The target is a BEACH-type PH domain-containing protein from Bacteroidota.

Target sequence: MTVKLYPNEVVLKAGDTSQVIDNTTVDGKLIVTNQRIYFRPMSEESDRFNLEILFENILEVIFYSRGFFMTKGLNIVTRDGKSYMFPLKKRDEIGQLINKMY

Starting minibinder: SEEERKETEEQMRDLAVQMKFTIKNMREIGEPARELEAEVRELIKEIEKYMGDARAYEIIREKFREVRERFREVRKRVEEERRRRQ

Predicted starting complex, target first:
């Protein structure tokens, strides 16, 4: 749970989420600050899977519901064409905040 | 297919939720974003009209993205101006 913050950076919201990397699910937190979006893996052994998304690099945020259980999440599309799918129980709360930031 | 139609309906409902949040943000900016707010409200009407139509979903989503880009520019200008007046 140790996120190294930039100067004047404040955490605004966080939510439990995961990333699928090489067919493996990595659990962690999506952290939204006044400066960036950051994915922090739960395990220190997964530190290499940290992900930073700067607000200026976001092209589009897509609210989604997927699967039989209609699991809610955010698909963050960056300007370089990459897509980052974040399943989030707090989709609407976190998505509303992100909509203010980018 | 019926499965595809149901999936598209959920995508459109999710898009409408996102649009409503964006309208709220546009109203916080006020008059400079009023025309953009009107454009998003028209897109919500298009969602209602074409509910379940996958081609319409893609077109509406792209239009919304373009409106969001213009809103991003407006918001930056307004927020910078407000900061300088502080």
């Amino acid at each position: 749970m140790t996120v190294k913050l930039y100067p004047n950076e404040v955490v605004l919201k966080a939510g439990d989420t995961s990333q699928v990397i090489d067919n493996t699910t990595v659990d962690g937190k999506l952290i939204v600050t006044n400066q960036r979006i950051y994915f922090r893996p739960m395990s220190e052994e997964s530190d290499r899977f940290n992900l930073e998304i700067l607000f200026e690099n976001i092209l589009e945020v897509i609210f989604y519901s997927r699967g039989f259980f209609m699991t809610k999440g955010l698909n963050i599309v960056t300007r370089d064409g990459k897509s980052y799918m974040f399943p989030l129980k707090k989709r609407d709360e976190i998505g509303q905040l992100i909509n203010k930031m980018y | 297919s019926e499965e595809e139609r149901k999936e598209t309906e959920e995508q459109m409902r999710d898009l409408a939720v996102q649009m409503k949040f964006t309208i709220k943000n546009m109203r916080e900016i006020g008059e400079p974003a009023r025309e953009l707010e009107a454009e998003v409200r028209e897109l919500i009407k298009e969602i209602e009209k074409y509910m379940g139509d996958a081609r319409a979903y893609e077109i509406i989503r792209e239009k919304f993205r373009e409106v969001r880009e213009r809103f991003r520019e407006v918001r930056k200008r307004v927020e910078e101006e407000r900061r300088r007046r502080q």

All structures and binding effects here are computed, not measured.

The first variant, F21->N, performs about as well in silico as the starting sequence, which remains the working design. F21, on the binder's first helix, rests against the target's F63, D92 and Q96. Asparagine keeps only Q96 from that patch but adds a hydrogen bond to target N99, which may offset the lost packing.

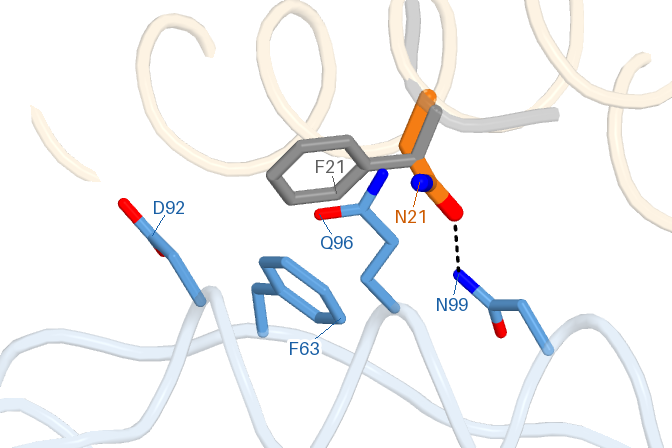
F21->N near target F63, D92, Q96 and N99, with the old side chain in gray, the new one in orange and target residues in blue. Only one of the repeated predictions is pictured each time, with dashes for its possible hydrogen bonds; the text goes by what most predictions agree on, which may be fewer bonds.

E7->M leaves predicted affinity essentially unchanged. Neither glutamate nor methionine makes a lasting contact with the target from this early position in the first helix, so there is probably little to gain or lose.

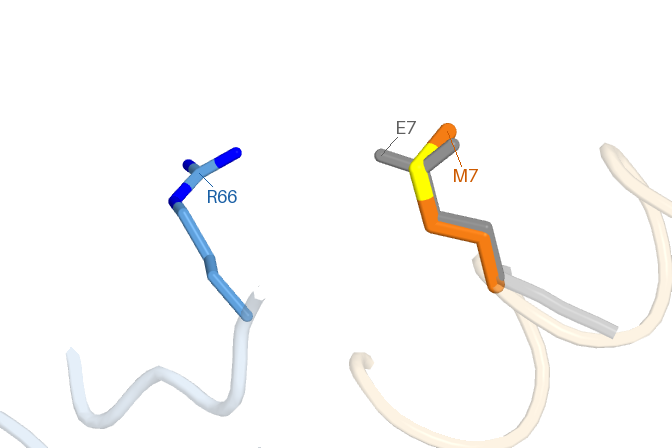
E7->M, shown with target R66.

With F21->Y, the computed result is again a tie. Tyrosine preserves the aromatic ring and lies against the same target residues, F63, D92 and Q96, with no evident benefit from its hydroxyl. Elsewhere, binder R68 loses its hydrogen bond to the backbone of target Y102.

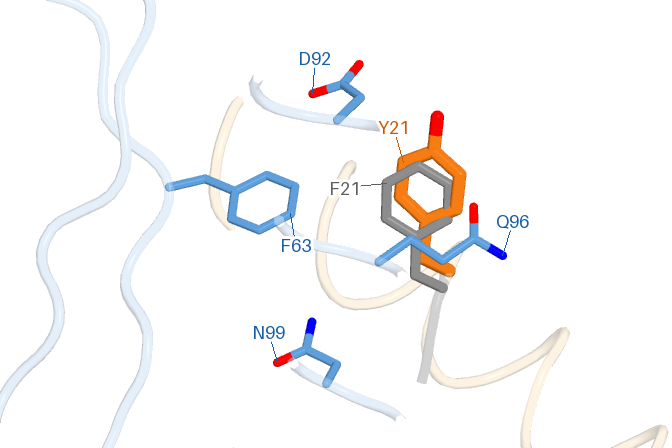
F21->Y beside target F63, D92, Q96 and N99.

Q18->Y + F21->M + E28->Y + R65->Y is expected to reduce affinity sharply. In the working design, Q18 on the first helix hydrogen-bonds to the backbone of target V61 and leans on target F63, while E28 only grazes target K100. R65, on the binder's third helix, lies across the target's strand residues L59 and E60. The variant has no reliable bound structure. Bulky rings may fit poorly against the strand, but no single mutation can be blamed.

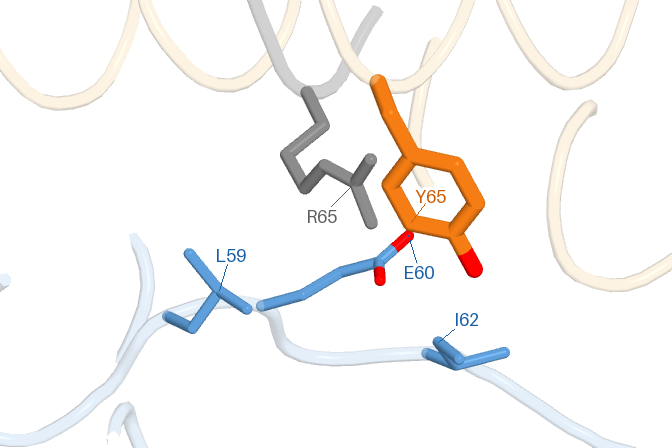
R65->Y near target L59, E60 and I62, with the variant overlaid on the working design's pose.

F21->P underperforms in silico. Proline touches target Q96 but not F63 or D92. Binder D14 also loses its hold on target Y64 and the S65 backbone, and binder R75 its bond to the target's N99 backbone, though binder Q18 and R61 gain contacts. Since asparagine is tolerated here, the missing ring is unlikely to be the whole explanation. Proline offers no replacement hydrogen bond and probably distorts the helix.

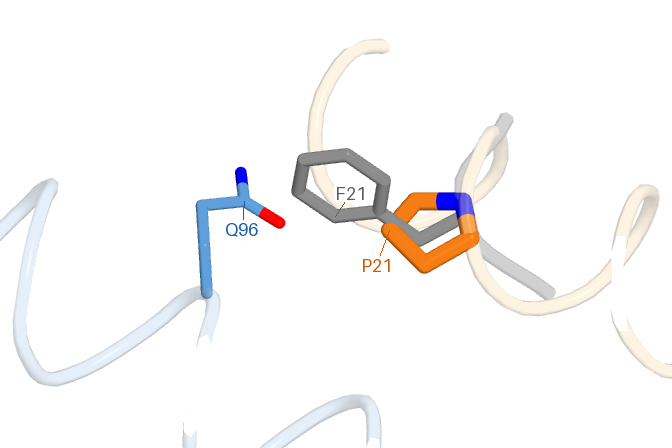
F21->P beside target Q96, with the earlier binder overlaid on the new pose.

D14->K is expected to reduce affinity by a wide margin. From the first helix, D14 packs against the target's F63 and Y64, hydrogen-bonds to the side chain and backbone of its S65, and forms a salt bridge with its R91. Lysine puts a positive charge near that arginine and pairs with target D92 instead. The binder shifts, picking up some contacts while its E10 leaves target M70 and its V17 and Q18 leave target F63. The new salt bridge appears a poor substitute for the aspartate's network.

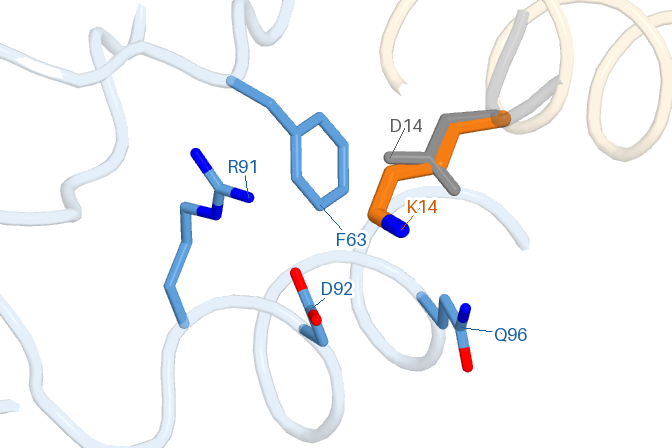
D14->K among target F63, R91, D92 and Q96, with the earlier binder overlaid on the new pose.

E69->D makes no appreciable difference in silico. The third-helix glutamate forms a salt bridge with target R79, which the shorter aspartate fails to maintain, and binder R68 lets go of the target's Y102 backbone. The bridge seems dispensable, as charge pairs exposed to water often are.

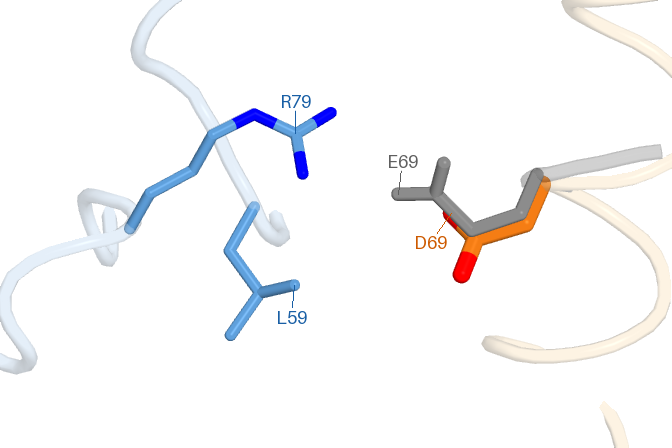
E69->D with target L59 and R79.

Predicted affinity holds steady with E10->L. On the first helix, E10 touches M70 in a target loop, and leucine reaches target S65 as well. A hydrophobic side chain is a natural neighbor for methionine, but the added packing brings no clear benefit.

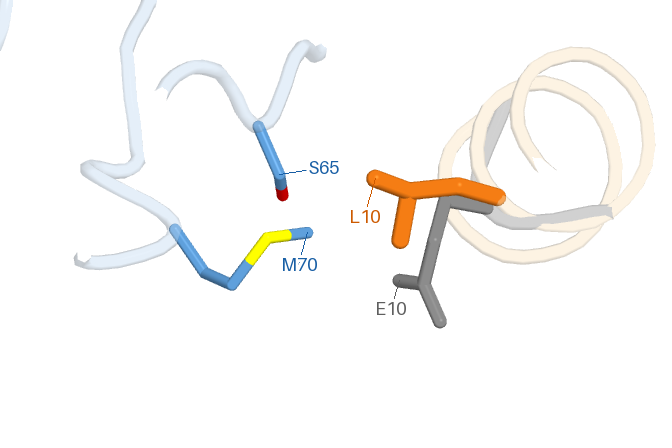
E10->L next to target S65 and M70.

E10->Q is expected to enhance affinity, and this variant becomes the working design. Glutamine keeps the contact with target M70 and adds target S65, while binder R68 loses its bond to the target's Y102 backbone. Leucine also removes the charge and touches the same residues without any gain, so the contacts alone do not explain the result. A neutral but polar side chain may simply suit this spot better.

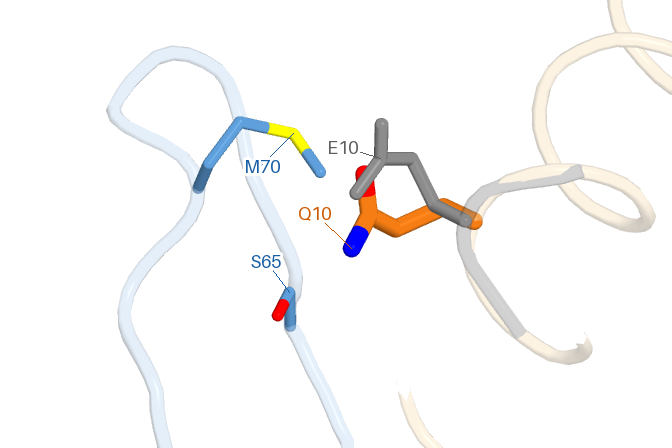
E10->Q next to target S65 and M70.

R72->K is level with the new working design in silico and is not kept. Either side chain extends from the third helix to lie against target Y102, close to the like charge of target R79. Lysine, also long, flexible and positive, appears able to do much the same job.

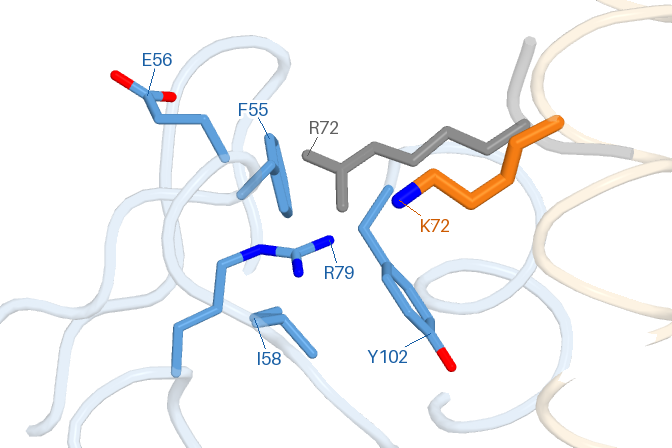
R72->K among target F55, E56, I58, R79 and Y102.

R68->V outperforms the working design in silico and is carried forward. The arginine, on the third helix, hydrogen-bonds to the target's N99 backbone and to its Y102, and also packs against that tyrosine. Valine retains only the packing. A compact hydrophobic group may serve better beside the ring than a flexible, charged one that must shed water and freedom of movement to make its bonds.

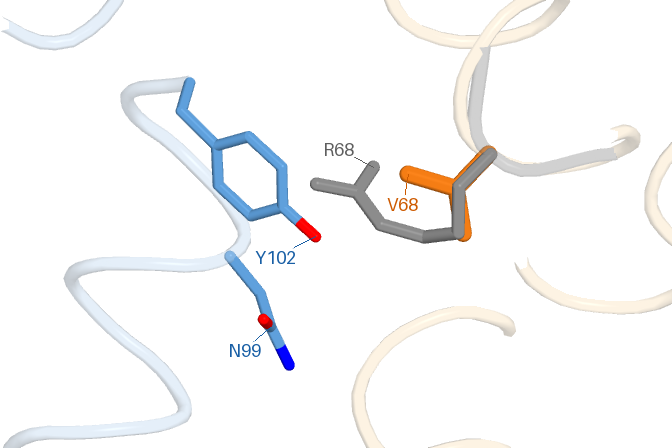
R68->V beside target N99 and Y102.

D14->E + F21->R + R65->Y + R72->W underperforms badly in silico. In the current working design, R72 hydrogen-bonds to the target backbone at F55, I58 and Y102, an arrangement tryptophan is unlikely to reproduce. The variant also lengthens the acid facing target R91, replaces the ring on target F63 with a charge, and changes the side chain over target L59 and E60. Its placement on the target is uncertain, and these effects cannot be separated.

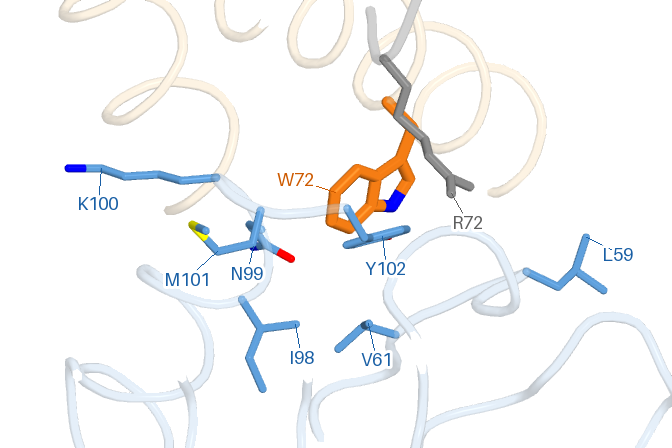
R72->W, overlaid on the working design's pose, with target L59, V61 and I98 through Y102.

Q10->I + D14->S + Q18->W + N25->S is expected to reduce affinity greatly. No dependable complex emerges, so only the old contacts offer clues. Serine at binder position 14 cannot form the salt bridge with target R91, and tryptophan at 18 lacks the amide that bonds to the target's V61 backbone. Disturbing binder Q10 on target S65 and M70, or binder N25 on target K100, may also contribute.

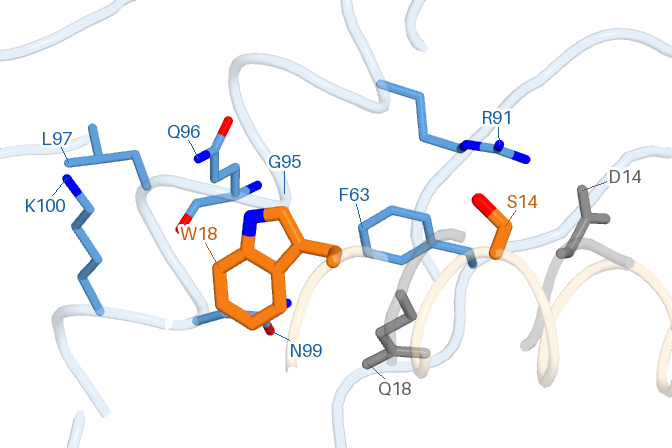
Q18->W and D14->S, overlaid on the working design's pose, with target residues including F63, R91, Q96 and N99.

Q18->G heavily underperforms in silico, leaving no well-defined binding mode. Glycine has no side chain to bond with the target's V61 backbone or cover its F63, and it tends to loosen helices. In this working design, the glutamine appears to help hold the first helix against the target's strand.

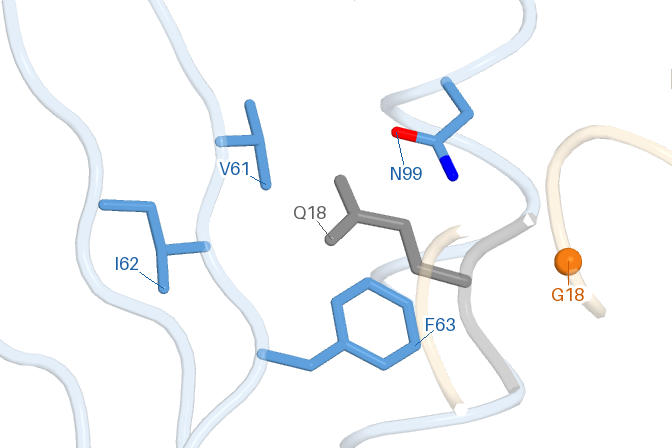
Q18->G near target V61, I62, F63 and N99, overlaid on the working design's pose.

For R72->Y, the expectation is much reduced affinity. The variant cannot be placed on the target with any certainty. Tyrosine would remove the repulsion from target R79, but a rigid ring is poorly suited to replacing arginine's bonds to the target backbone. Given the earlier tolerance of lysine, this position seems to favor a flexible, positive side chain.

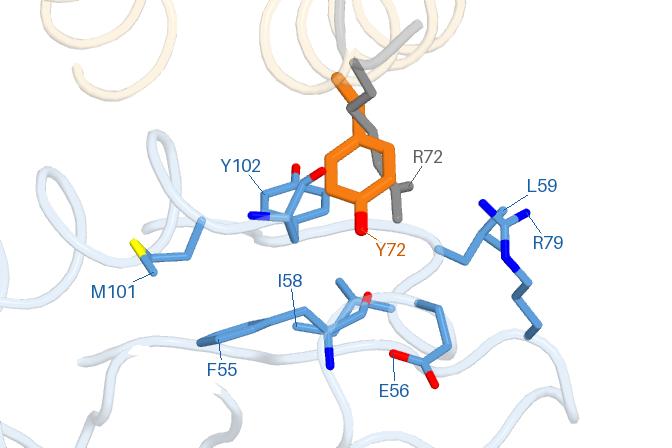
R72->Y, overlaid on the working design's pose, with target residues including F55, I58, R79 and Y102.

D14->M + N25->Q + R61->K + V68->I underperforms severely in silico and yields no trustworthy pose. The mutations at binder positions 25, 61 and 68 are conservative, affecting contacts with target K100, with E60 and I62, and with Y102, respectively. Methionine at 14 removes the carboxylate that engages target S65 and R91, making it the likeliest culprit, although this variant does not isolate it.

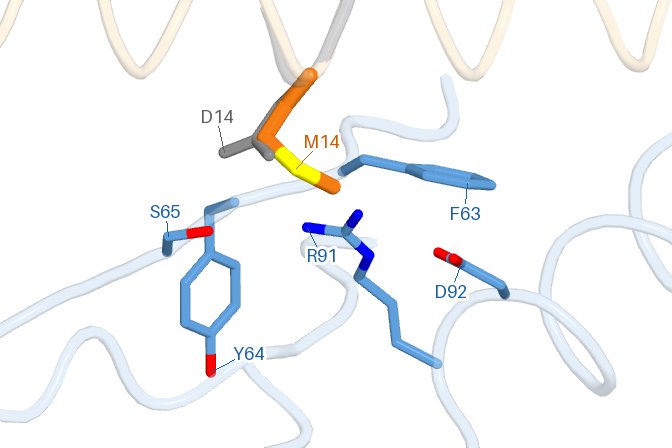
D14->M near target F63, Y64, S65, R91 and D92, overlaid on the working design's pose.

D14->N + Q18->W + F21->T + R75->F is expected to reduce affinity drastically. Asparagine keeps the shape of binder D14 without its charge, and the side chains at 18 and 21 that rest on target F63 are replaced. On the third helix, R75 donates hydrogen bonds to the target backbone at N99, K100 and Y102, which a phenylalanine side chain cannot do. With the modelled complex unreliable, any of these changes could matter.

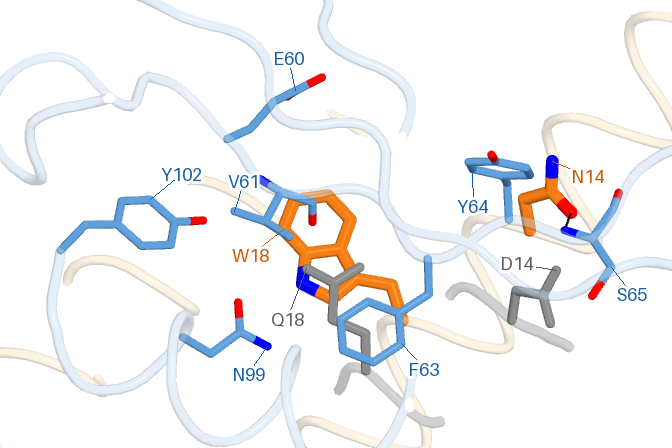
Q18->W and D14->N with target residues including V61, F63, Y64 and S65.

Q18->N also underperforms by a large margin in silico, with no settled position on the target. Asparagine has the same amide as glutamine on a chain one carbon shorter. That suggests reach matters here, since the amide may now fall short of the target's V61 backbone.

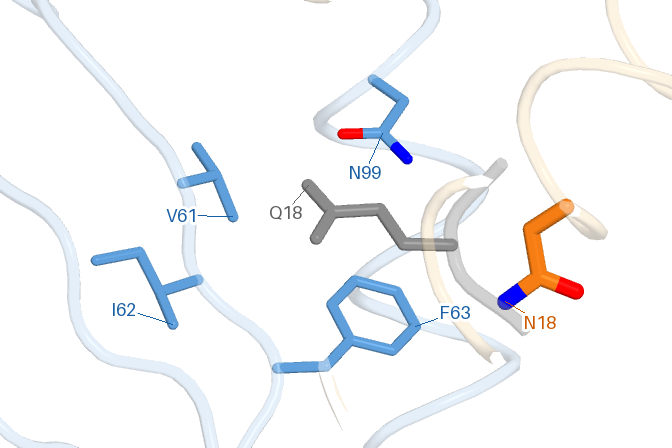
Q18->N near target V61, I62, F63 and N99, overlaid on the working design's pose.

Q18->G + K20->G + N25->Y + E79->R is expected to enhance affinity and becomes the working design. Binder G18 gives up the bond to target V61 and only brushes target F63 and N99, while position 20 has no stable contact before or after. Binder V17 also leaves target F63, and binder R72 loses its bond to the target's F55 backbone. However, Y25 sets an aromatic ring against target K100, where asparagine sat, and the binder's new R79 reaches from the third helix to bond with that lysine's backbone, whereas E79 had no steady partner. Because Q18->G alone is so damaging in silico, the other mutations apparently compensate, plausibly through target K100, though none can be credited individually.

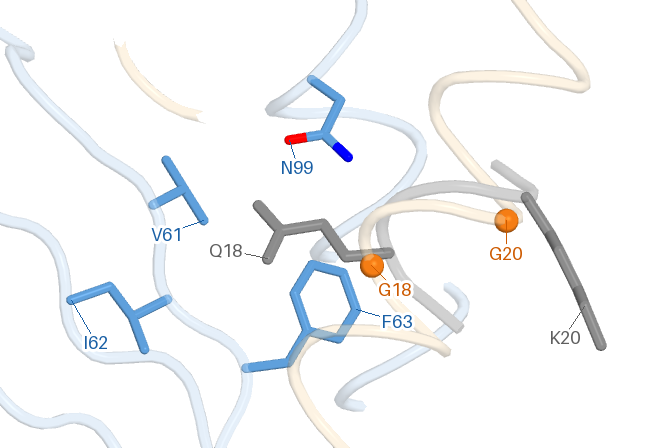
Q18->G and K20->G with target V61, I62, F63 and N99.

That variant is the best overall and far outperforms the start in silico, carrying E10->Q + Q18->G + K20->G + N25->Y + R68->V + E79->R. Its interface is predicted with confidence.

Final sequence: SEEERKETEQQMRDLAVGMGFTIKYMREIGEPARELEAEVRELIKEIEKYMGDARAYEIIREKFREVVERFREVRKRVREERRRRQ

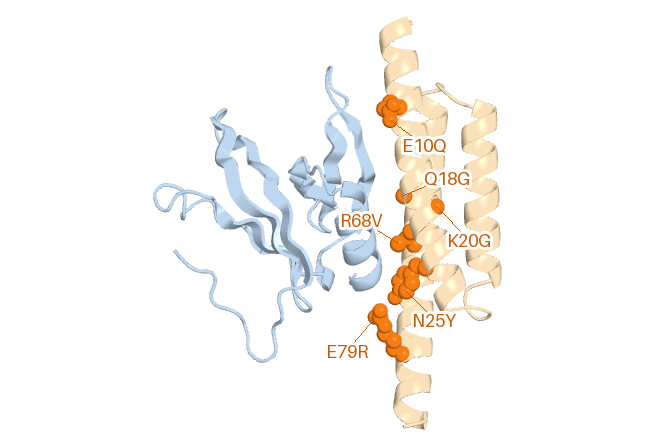
The final complex, with the target in pale blue, the binder in pale orange and side chains that differ from the start as orange spheres.

Against this target, the predictions favor a binder that engages the L59 to S65 strand region and the N99 to Y102 end of the chain with two helices. On the first, the clearest preference is aspartate at 14, facing target S65 and R91. Glutamine is the best residue tried at 10, and position 21 accepts an aromatic ring or a hydrogen-bonding asparagine. In the best design, binder Y25 packs against target K100 and E28 forms a salt bridge with it, while R79 on the third helix bonds to its backbone.

Along the rest of that third helix, the favored design keeps R61 and R65 over target E60 and its neighbors, a small hydrophobic residue at 68 against target Y102, a long positive side chain at 72, and R75 bonding to the target backbone. Binder positions 7 and 69 tolerate the changes tried. The predictions argue against replacing D14, especially with a positive charge, against proline at 21 or an aromatic ring at 72, and against shortening Q18 without compensating changes elsewhere.